Designing a nanobody against a bacterial dinitrogenase iron-molybdenum cofactor biosynthesis protein

The target was a bacterial dinitrogenase iron-molybdenum cofactor biosynthesis protein, or one domain of it: MREKRVLIPIFREEVHPRFDRAGEILVVAFSGDGQPLERKILLLAQPSADEICDHVLRERITHVICGAIEEEYYHYLRWKRIDVLDFVAGPFEEVLARFTRGEAKSGDVLFARKDVHE

The starting nanobody, numbered sequentially along its chain, was: AVQLQASGGGFVQPGGSLRLSCAASGFTISTFVIGWFRQAPGKEREFVSYIFVKLGITYYEDSVKGRFTISRDNSKNTVYLQMNSLRAEDTATYYCAAATPGNGSEDDYDYWGQGTQVTVSS

Predicted structure:
Amino acid sequence: MREKRVLIPIFREEVHPRFDRAGEILVVAFSGDGQPLERKILLLAQPSADEICDHVLRERITHVICGAIEEEYYHYLRWKRIDVLDFVAGPFEEVLARFTRGEAKSGDVLFARKDVHE
Amino acid sequence: AVQLQASGGGFVQPGGSLRLSCAASGFTISTFVIGWFRQAPGKEREFVSYIFVKLGITYYEDSVKGRFTISRDNSKNTVYLQMNSLRAEDTATYYCAAATPGNGSEDDYDYWGQGTQVTVSS
């Protein structure tokens, strides 16, 4: 199984609602069996979809998990063979937990405590 | 009918410059990726550069970075490759190709033009 490298545009503890408006990106690498290998937060000089796409290449990202993303950037990432999970909302820790179990999907809306909304 | 026509090749001395054109007909380049490739006799075709036309994102093979510049003119439905500081090893037939980003990836171009010869020789 191959290493997975995930990039998430973030705001505070959550997936940023807009790919192009994030000032920080979280990069997390996992082994093929889901063990964490590396984790870091990169600060952007300014929000920029172009800069995030540059980091995708530099960090050898395999998966992007984000909120809303413009169609053109979605297609660019797919052109580079990056798997994109878009329209994801909620705490990025919950998103990562689902990702390591193979359960994360585009459109996921997650909460820190699920029973609060039942 | 989708067509790409590469042109602008010729003979040039080392250190010289040429500008290649890739004119498209039958489709509008604005939502496509346009790539340049080259093939020297007896060698496999190699990637040179691409432009993701709508975003203006460009990418270059390491051996041409800093010497070649890919650009677009949407009004003429044409992509250009400006080649500066040409070297003997740049001698090849140059081809342009187009891909629809949603249907393919960087290694998978759908449409290919006929090539144009570039010869760099003293």
């Amino acid at each position: 199984m191959r290493e997975k490298r995930v990039l998430i545009p973030i705001f505070r503890e959550e997936v940023h609602p807009r790919f192009d408006r994030a000032g920080e990106i979280l990069v997390v690498a996992f082994s093929g069996d889901g063990q964490p290998l590396e984790r870091k937060i990169l600060l952007l000089a300014q929000p920029s979809a172009d800069e995030i796409c540059d980091h995708v290449l530099r960090e050898r990202i395999t998966h992007v998990i984000c909120g809303a993303i413009e169609e053109e950037y979605y297609h660019y990432l797919r052109w580079k063979r990056i798997d994109v999970l878009d329209f994801v909302a909620g705490p990025f820790e919950e998103v990562l937990a689902r990702f390591t179990r193979g359960e994360a999907k585009s459109g996921d809306v997650l909460f820190a405590r699920k029973d609060v909304h039942e | 009918a989708v067509q790409l026509q590469a042109s602008g090749g010729g003979f040039v001395q080392p250190g010289g410059s040429l500008r290649l054109s890739c004119a498209a007909s039958g489709f509008t380049i604005s939502t496509f990726v346009i790539g340049w490739f080259r093939q020297a006799p007896g060698k496999e075709r190699e990637f040179v550069s691409y432009i993701f036309v709508k975003l203006g994102i460009t990418y270059y093979e390491d051996s041409v970075k800093g010497r070649f510049t890919i650009s677009r003119d949407n009004s003429k439905n044409t992509v250009y490759l400006q080649m500066n500081s040409l070297r003997a090893e740049d001698t090849a037939t140059y081809y342009c190709a187009a891909a629809t980003p949603g249907n393919g990836s960087e290694d998978d171009y759908d449409y290919w033009g006929q090539g144009t010869q570039v010869t760099v020789s003293s």

All structures and effects on binding described here came from computer prediction, not from laboratory experiments.

1. The first candidate, V33R+L55F, was predicted to diminish binding relative to the starting design. It put a long, positive side chain into the nanobody's first binding loop, CDR1, and an aromatic ring into its second, CDR2. Neither design could be placed reliably on the target, so no contacts explained the difference. The starting design remained the parent, the sequence on which the next candidate was built.

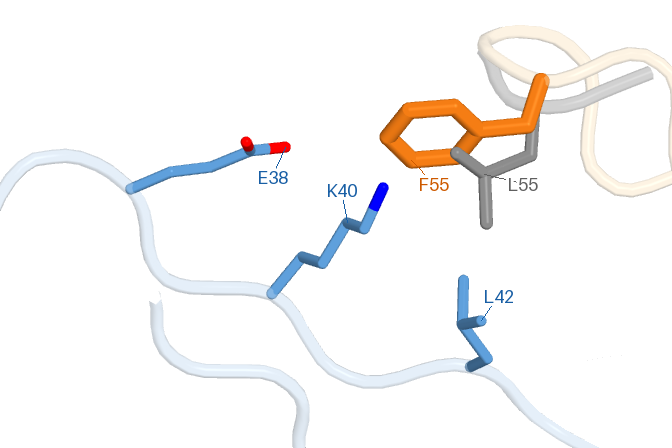
L55F near target E38, K40 and L42, with the old binder laid onto the new pose, the old side chain gray, the new one orange and target residues blue. Dashes in these pictures mark polar contacts in a single prediction; a bond that most other predictions lack is treated as absent in the text.

2. P101L+E106I also diminished predicted binding. Both mutations lay in CDR3, where branched hydrocarbon side chains replaced a rigid proline and a negative glutamate. The nanobody still had no dependable position on the target, leaving the cause unknown, and the pair was dropped.

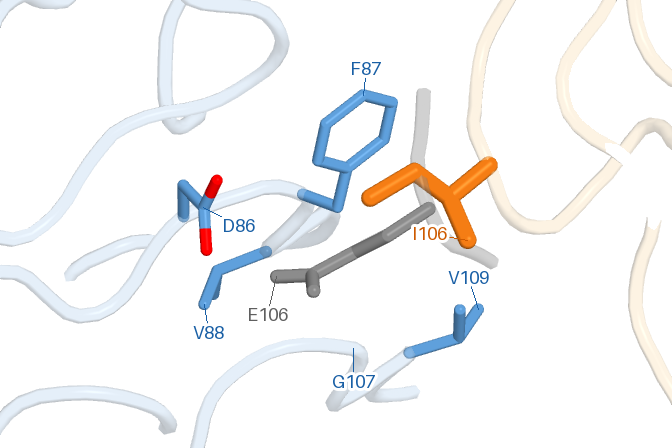
E106I near target D86, F87, V88, G107 and V109, with the old binder laid onto the new pose.

3. At the same positions, P101H+E106M was likewise expected to diminish binding. A polar ring and a flexible, uncharged side chain did nothing to settle where the nanobody sat. There was again no interface to interpret, and the parent was kept.

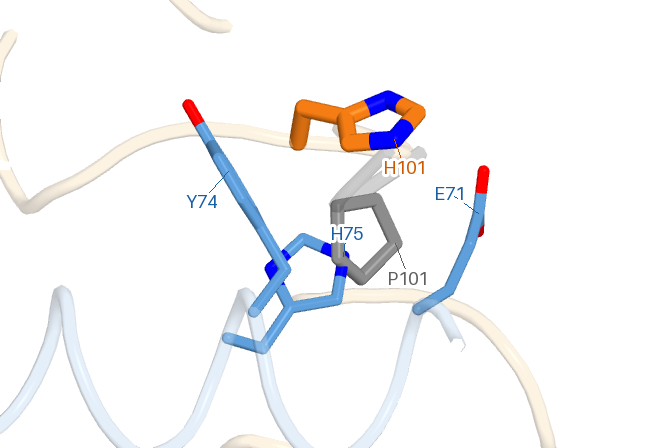
P101H near target E71, Y74 and H75, with the old binder laid onto the new pose.

4. With L55I+Y109W came a predicted boost in binding. The nanobody now took up a well-defined position against a helical part of the target, with I55 in CDR2 resting on target E72 and Y73, and W109 in CDR3 on target W79. Isoleucine branches closer to the backbone than leucine, and tryptophan offers a broader face than tyrosine, so either may have improved the fit. Their contributions could not be separated, and both passed into the new parent.

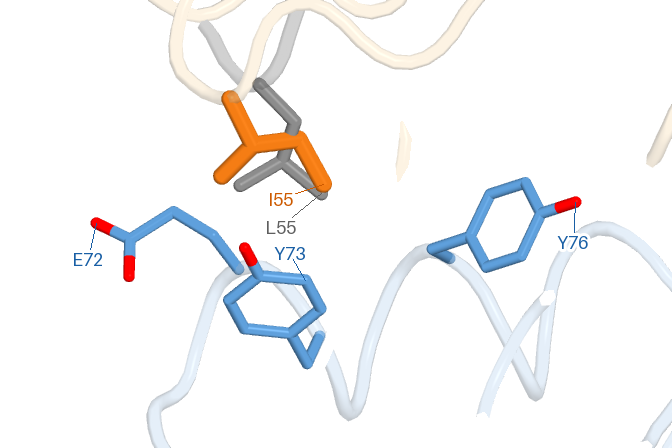
L55I with target E72, Y73 and Y76.

5. G104D, in CDR3, was computed to diminish binding. The glycine had only grazed target W79, and aspartate did no more, while the neighbouring binder residue S105 lost its packing against target R81. Glycine allows backbone shapes that other residues resist, so replacing it may have shifted the loop for nothing in return. The mutation was discarded.

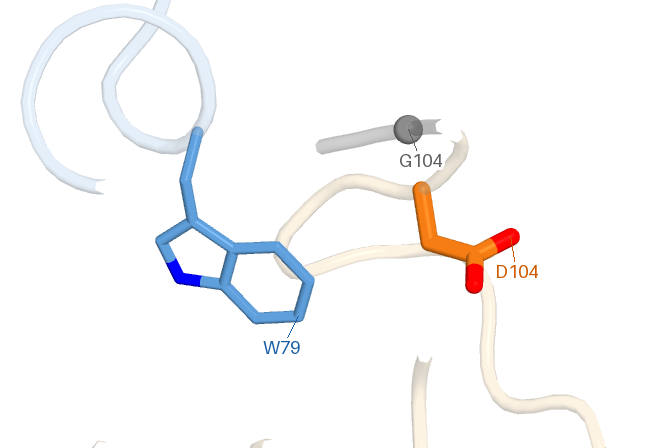
G104D beside target W79.

6. For I55V+P101G, the prediction was greatly diminished binding. In the parent, I55 lay against target E72 and Y73, and P101 against target H75, but the candidate had no reliable placement. Valine is one carbon smaller than isoleucine, and glycine removes both the surface and the stiffness of proline. Either loss could have been responsible, and neither mutation was kept.

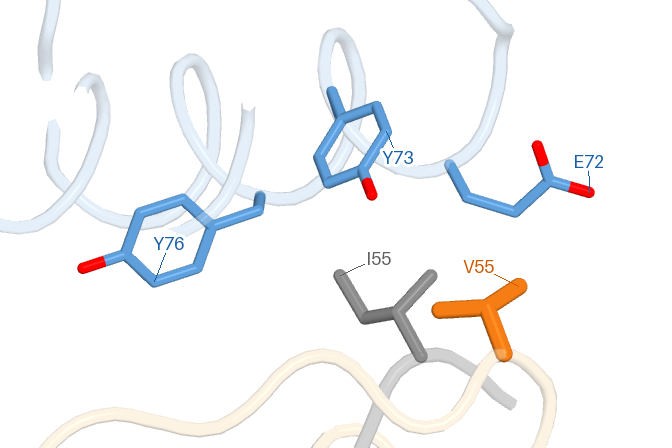
I55V with target E72, Y73 and Y76.

7. I55V+E106Y sharply diminished modelled binding as well. The parent's E106 had leaned on target W79 and K80 and formed a salt bridge, a pairing of opposite charges, with the lysine. Tyrosine could not supply that charge, and the arrangement of the complex became uncertain. Since position 55 was trimmed too, the blame could not be assigned. The parent stood.

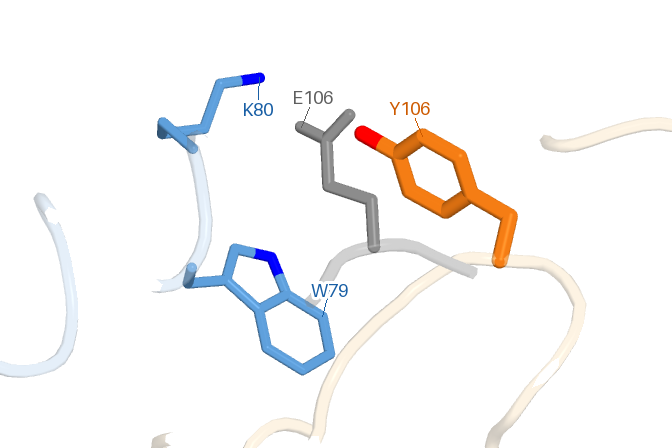
E106Y with target W79 and K80, the candidate laid onto the parent's pose.

8. The single CDR3 mutation A99Y was predicted to diminish binding severely. The alanine's methyl group had sat directly against target W79, whereas with tyrosine no convincing complex emerged. The likely reading was that this spot had too little room for an aromatic ring, and alanine stayed.

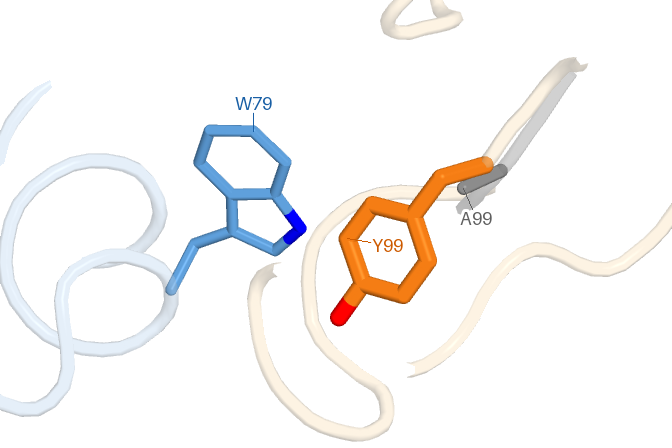
A99Y beside target W79.

9. I57F+W109F left expected binding much diminished. Binder I57, in CDR2, had nestled against target Y73 and Y76, and W109 against target W79. The candidate enlarged the first side chain, shrank the second and lost its defined position. Both sites stayed hydrophobic, which suggested that size or shape mattered at one or both. The pair was set aside.

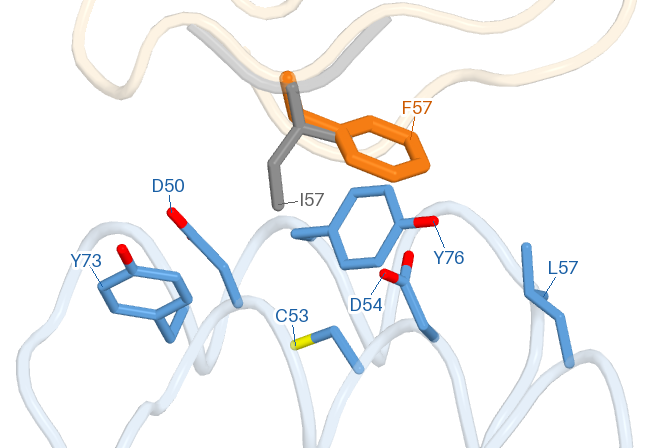
I57F with target D50, C53, D54, L57, Y73 and Y76, the candidate laid onto the parent's pose.

10. G102R+S105D, both in CDR3, was predicted to boost binding. Where glycine had merely brushed target H75, R102 lay against it and reached target E71 with a salt bridge. At 105, serine's hydrogen bond to target R81 gave way to a salt bridge, and the aspartate also met target W79 through packing and a backbone hydrogen bond. Elsewhere, binder E106 paired with target R81, and binder P101 gained contact with W79 as A99 lost it. Matching the target's charges plausibly explained the gain, though neither mutation was tested alone. This candidate became the parent.

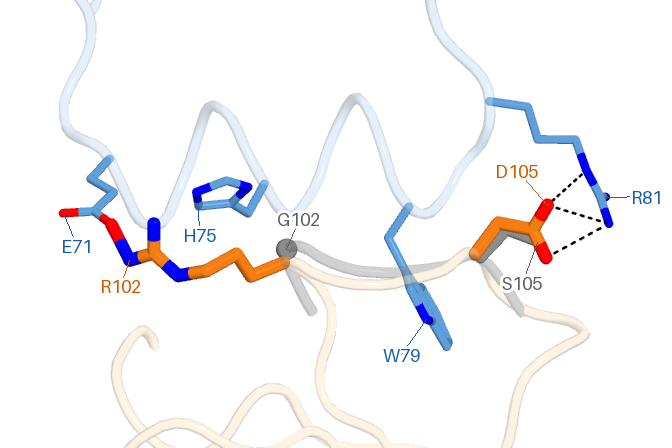
G102R+S105D with target E71, H75, W79 and R81.

11. Made on the new parent, G104D strongly diminished predicted binding. Glycine had skimmed target W79, and the aspartate came only marginally into reach of target R78, W79 and R81, forming no salt bridge with either arginine. Binder A99 regained its contact with W79, but P101 lost its own, D105 lost its backbone hydrogen bond, and K54 lost a salt bridge to target E72. These scattered changes again suggested a disturbed loop, and glycine was retained.

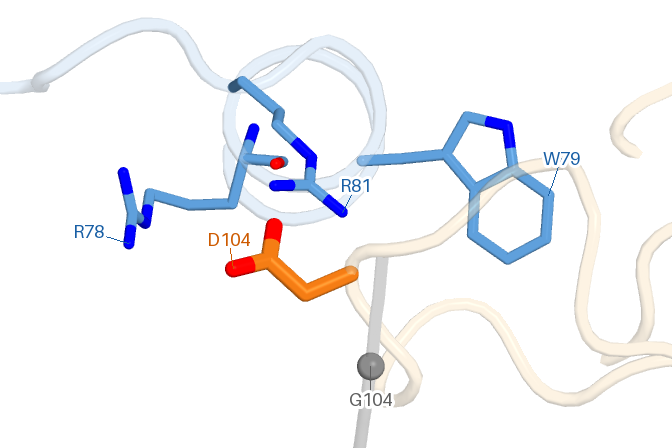
G104D with target R78, W79 and R81.

12. G104D+W109F was also computed to diminish binding by a wide margin. In the parent, W109 pressed on target W79 while G104 hardly reached it, and the candidate could not be positioned with any certainty. A smaller ring may have covered W79 less well, but G104D had been very costly alone, so little could be concluded about phenylalanine. The parent was unchanged.

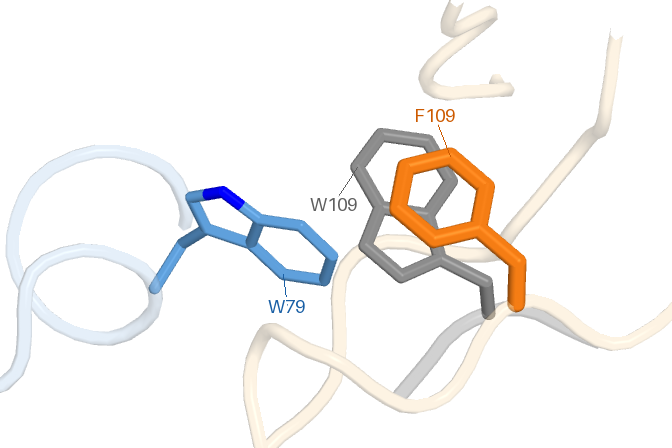
W109F beside target W79.

13. On its own, E106A greatly diminished modelled binding. The glutamate had formed salt bridges with target K80 and R81, rested against W79 and K80, and shared a backbone-to-backbone hydrogen bond with W79. Cutting it to a methyl group left no trustworthy complex. Because alanine can still make backbone hydrogen bonds, the result pointed to the side chain's charge and reach. Glutamate stayed.

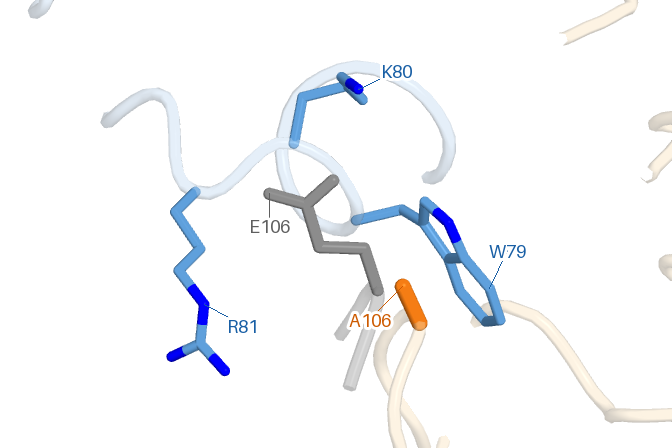
E106A with target W79, K80 and R81.

14. I57L+E106P was expected to diminish binding. The binder's new leucine kept isoleucine's contacts with target C53, Y73 and Y76 and added D50, but proline retained only packing on target W79, having neither a charge nor a backbone NH. Binder F52 gained contact with target E72 and H75, and binder T58 a backbone hydrogen bond to target Y76. Meanwhile the binder lost K54's salt bridge, P101's contact with W79 and D105's backbone hydrogen bond. The CDR2 gains may have cushioned the loss of glutamate, but the candidate was not adopted.

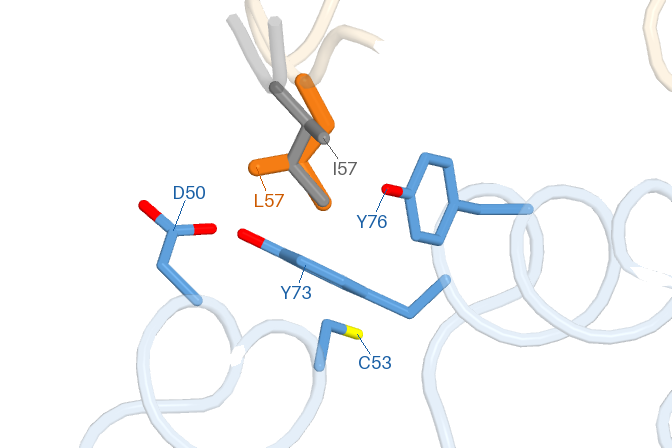
I57L with target D50, C53, Y73 and Y76.

15. With F52I+E106F, predicted binding diminished steeply. The ring of F52, in CDR2, had lain against target Y76 and W79, while E106 engaged target K80 and R81. The candidate removed a ring from an aromatic patch and put one where a negative charge had been, and its placement became unreliable. Losing the glutamate could have sufficed, so the cost of F52I remained unclear. Both were dropped.

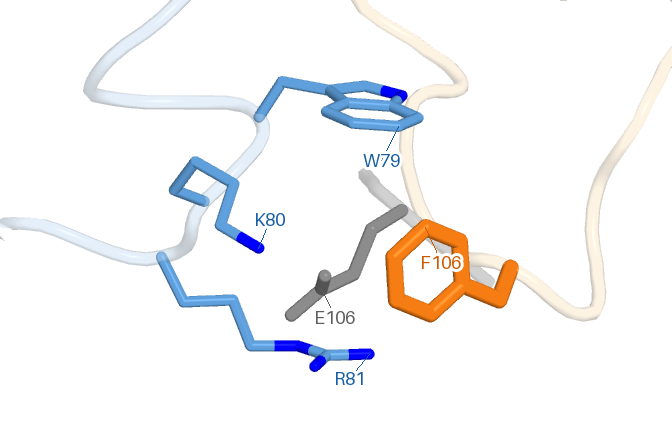
E106F with target W79, K80 and R81, the candidate laid onto the parent's pose.

16. Y50F+D105E was predicted to diminish binding heavily. Binder Y50, in CDR2, had touched target W79, and D105 had engaged both W79 and R81. Removing a hydroxyl from one and adding a carbon to the other left no well-defined complex. Ring and charge were both preserved, so the hydroxyl, the exact length of the acid, or both probably mattered. The parent was retained.

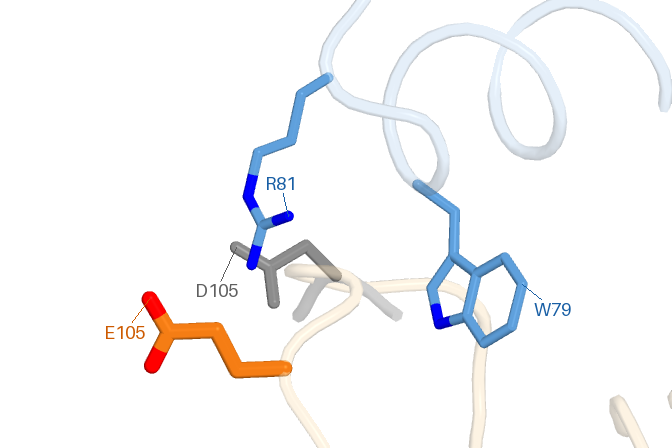
D105E with target W79 and R81, the candidate laid onto the parent's pose.

17. K54S, in CDR2, gave a large boost to predicted binding. Lysine's salt bridge to target E72 became a hydrogen bond from serine, which still sat against that residue. Binder Y50 gained hydrogen bonds to target Y76 and K80, and F52 gained contact with target H75, although D105 stopped packing on W79. A long lysine is costly to immobilize and strip of water, and the compact serine may have satisfied E72 while letting the loop seat better. The candidate became the parent.

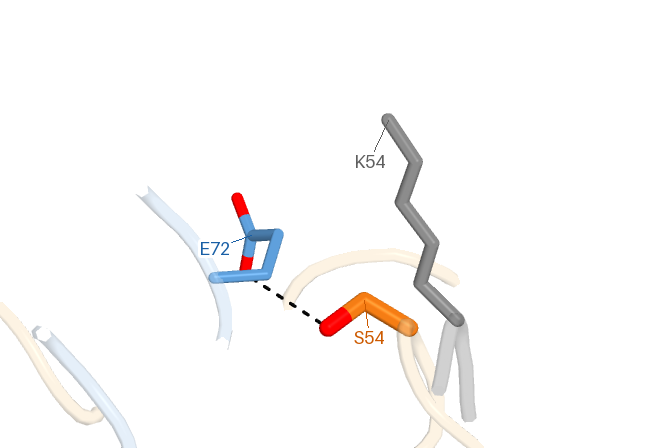
K54S beside target E72.

18. Y50L+D107Q greatly diminished computed binding. Leucine could reproduce neither the hydrogen bonds from Y50 to target Y76 and K80 nor its flat surface against Y76 and W79. In CDR3, glutamine lacked the charge with which D107 had paired with target R81. No dependable complex remained, either loss could have accounted for that, and the parent was kept.

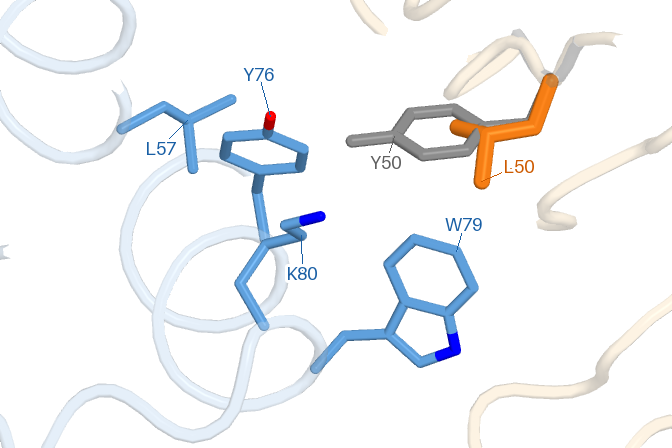
Y50L with target L57, Y76, W79 and K80, the candidate laid onto the parent's pose.

19. For V33F+D107Q, binding was again predicted to diminish sharply. Binder V33 had fitted against target W79 and D107 had formed a salt bridge with target R81, but the candidate's position was unresolved. Phenylalanine may have crowded the tryptophan, although D107Q, shared with the previous candidate, could have explained both results. Neither mutation was carried forward.

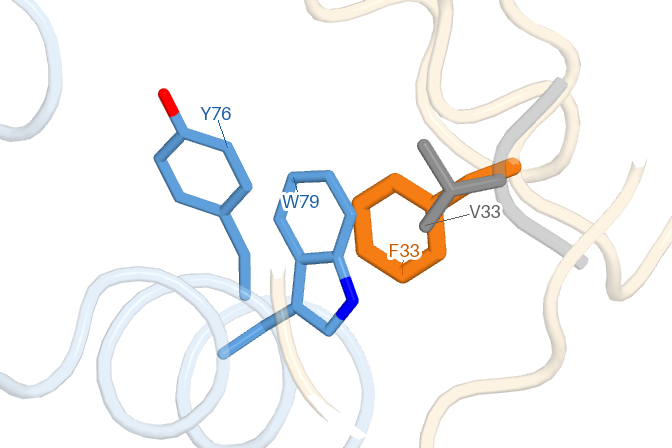
V33F with target Y76 and W79.

The best design overall was candidate 17, which carried K54S+L55I+G102R+S105D+Y109W: AVQLQASGGGFVQPGGSLRLSCAASGFTISTFVIGWFRQAPGKEREFVSYIFVSIGITYYEDSVKGRFTISRDNSKNTVYLQMNSLRAEDTATYYCAAATPRNGDEDDWDYWGQGTQVTVSS

Its predicted binding was far better than that of the starting design, and its interface was modelled with confidence.

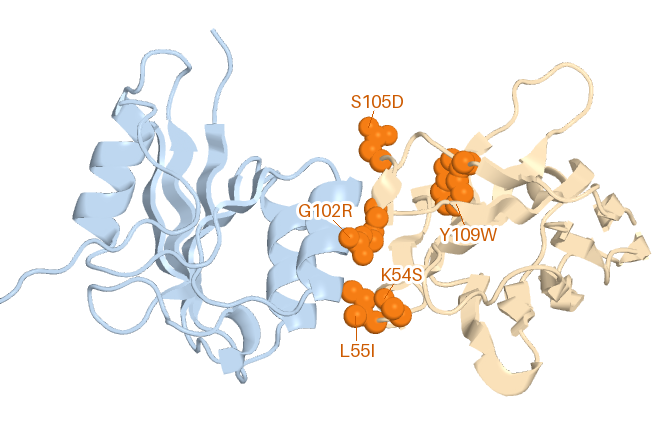
The whole final complex, with the target pale blue, the binder pale orange and side chains that differ from the start as orange spheres.

The predictions favored a binder that surrounded target W79 with side chains of well-matched size: compact V33, A99 and P101, and aromatic Y50, F52 and W109. Beside this cluster, they favored branched hydrophobic residues at binder positions 55 and 57, both isoleucines lying against target Y73 and Y76, with binder Y59 resting on target L57. Tyrosine at 50 added hydrogen bonds to target Y76 and K80, and at 54 a small polar serine was preferred to lysine, even opposite the negative target E72.

In CDR3, the predictions favored complementary charges, with binder R102 facing target E71 and the acidic D105, E106 and D107 facing the target's K80 and R81 patch. The clearest things to avoid, each shown by a single mutation, were a bulky ring at 99, aspartate in place of glycine at 104, and loss of the glutamate at 106. Paired mutations argued less directly against shrinking I55 or W109, enlarging V33 or I57, or altering Y50, D105 or D107. The favored binder thus combined a close hydrophobic fit around the target's aromatic helix with an acidic loop against the basic residues at its end.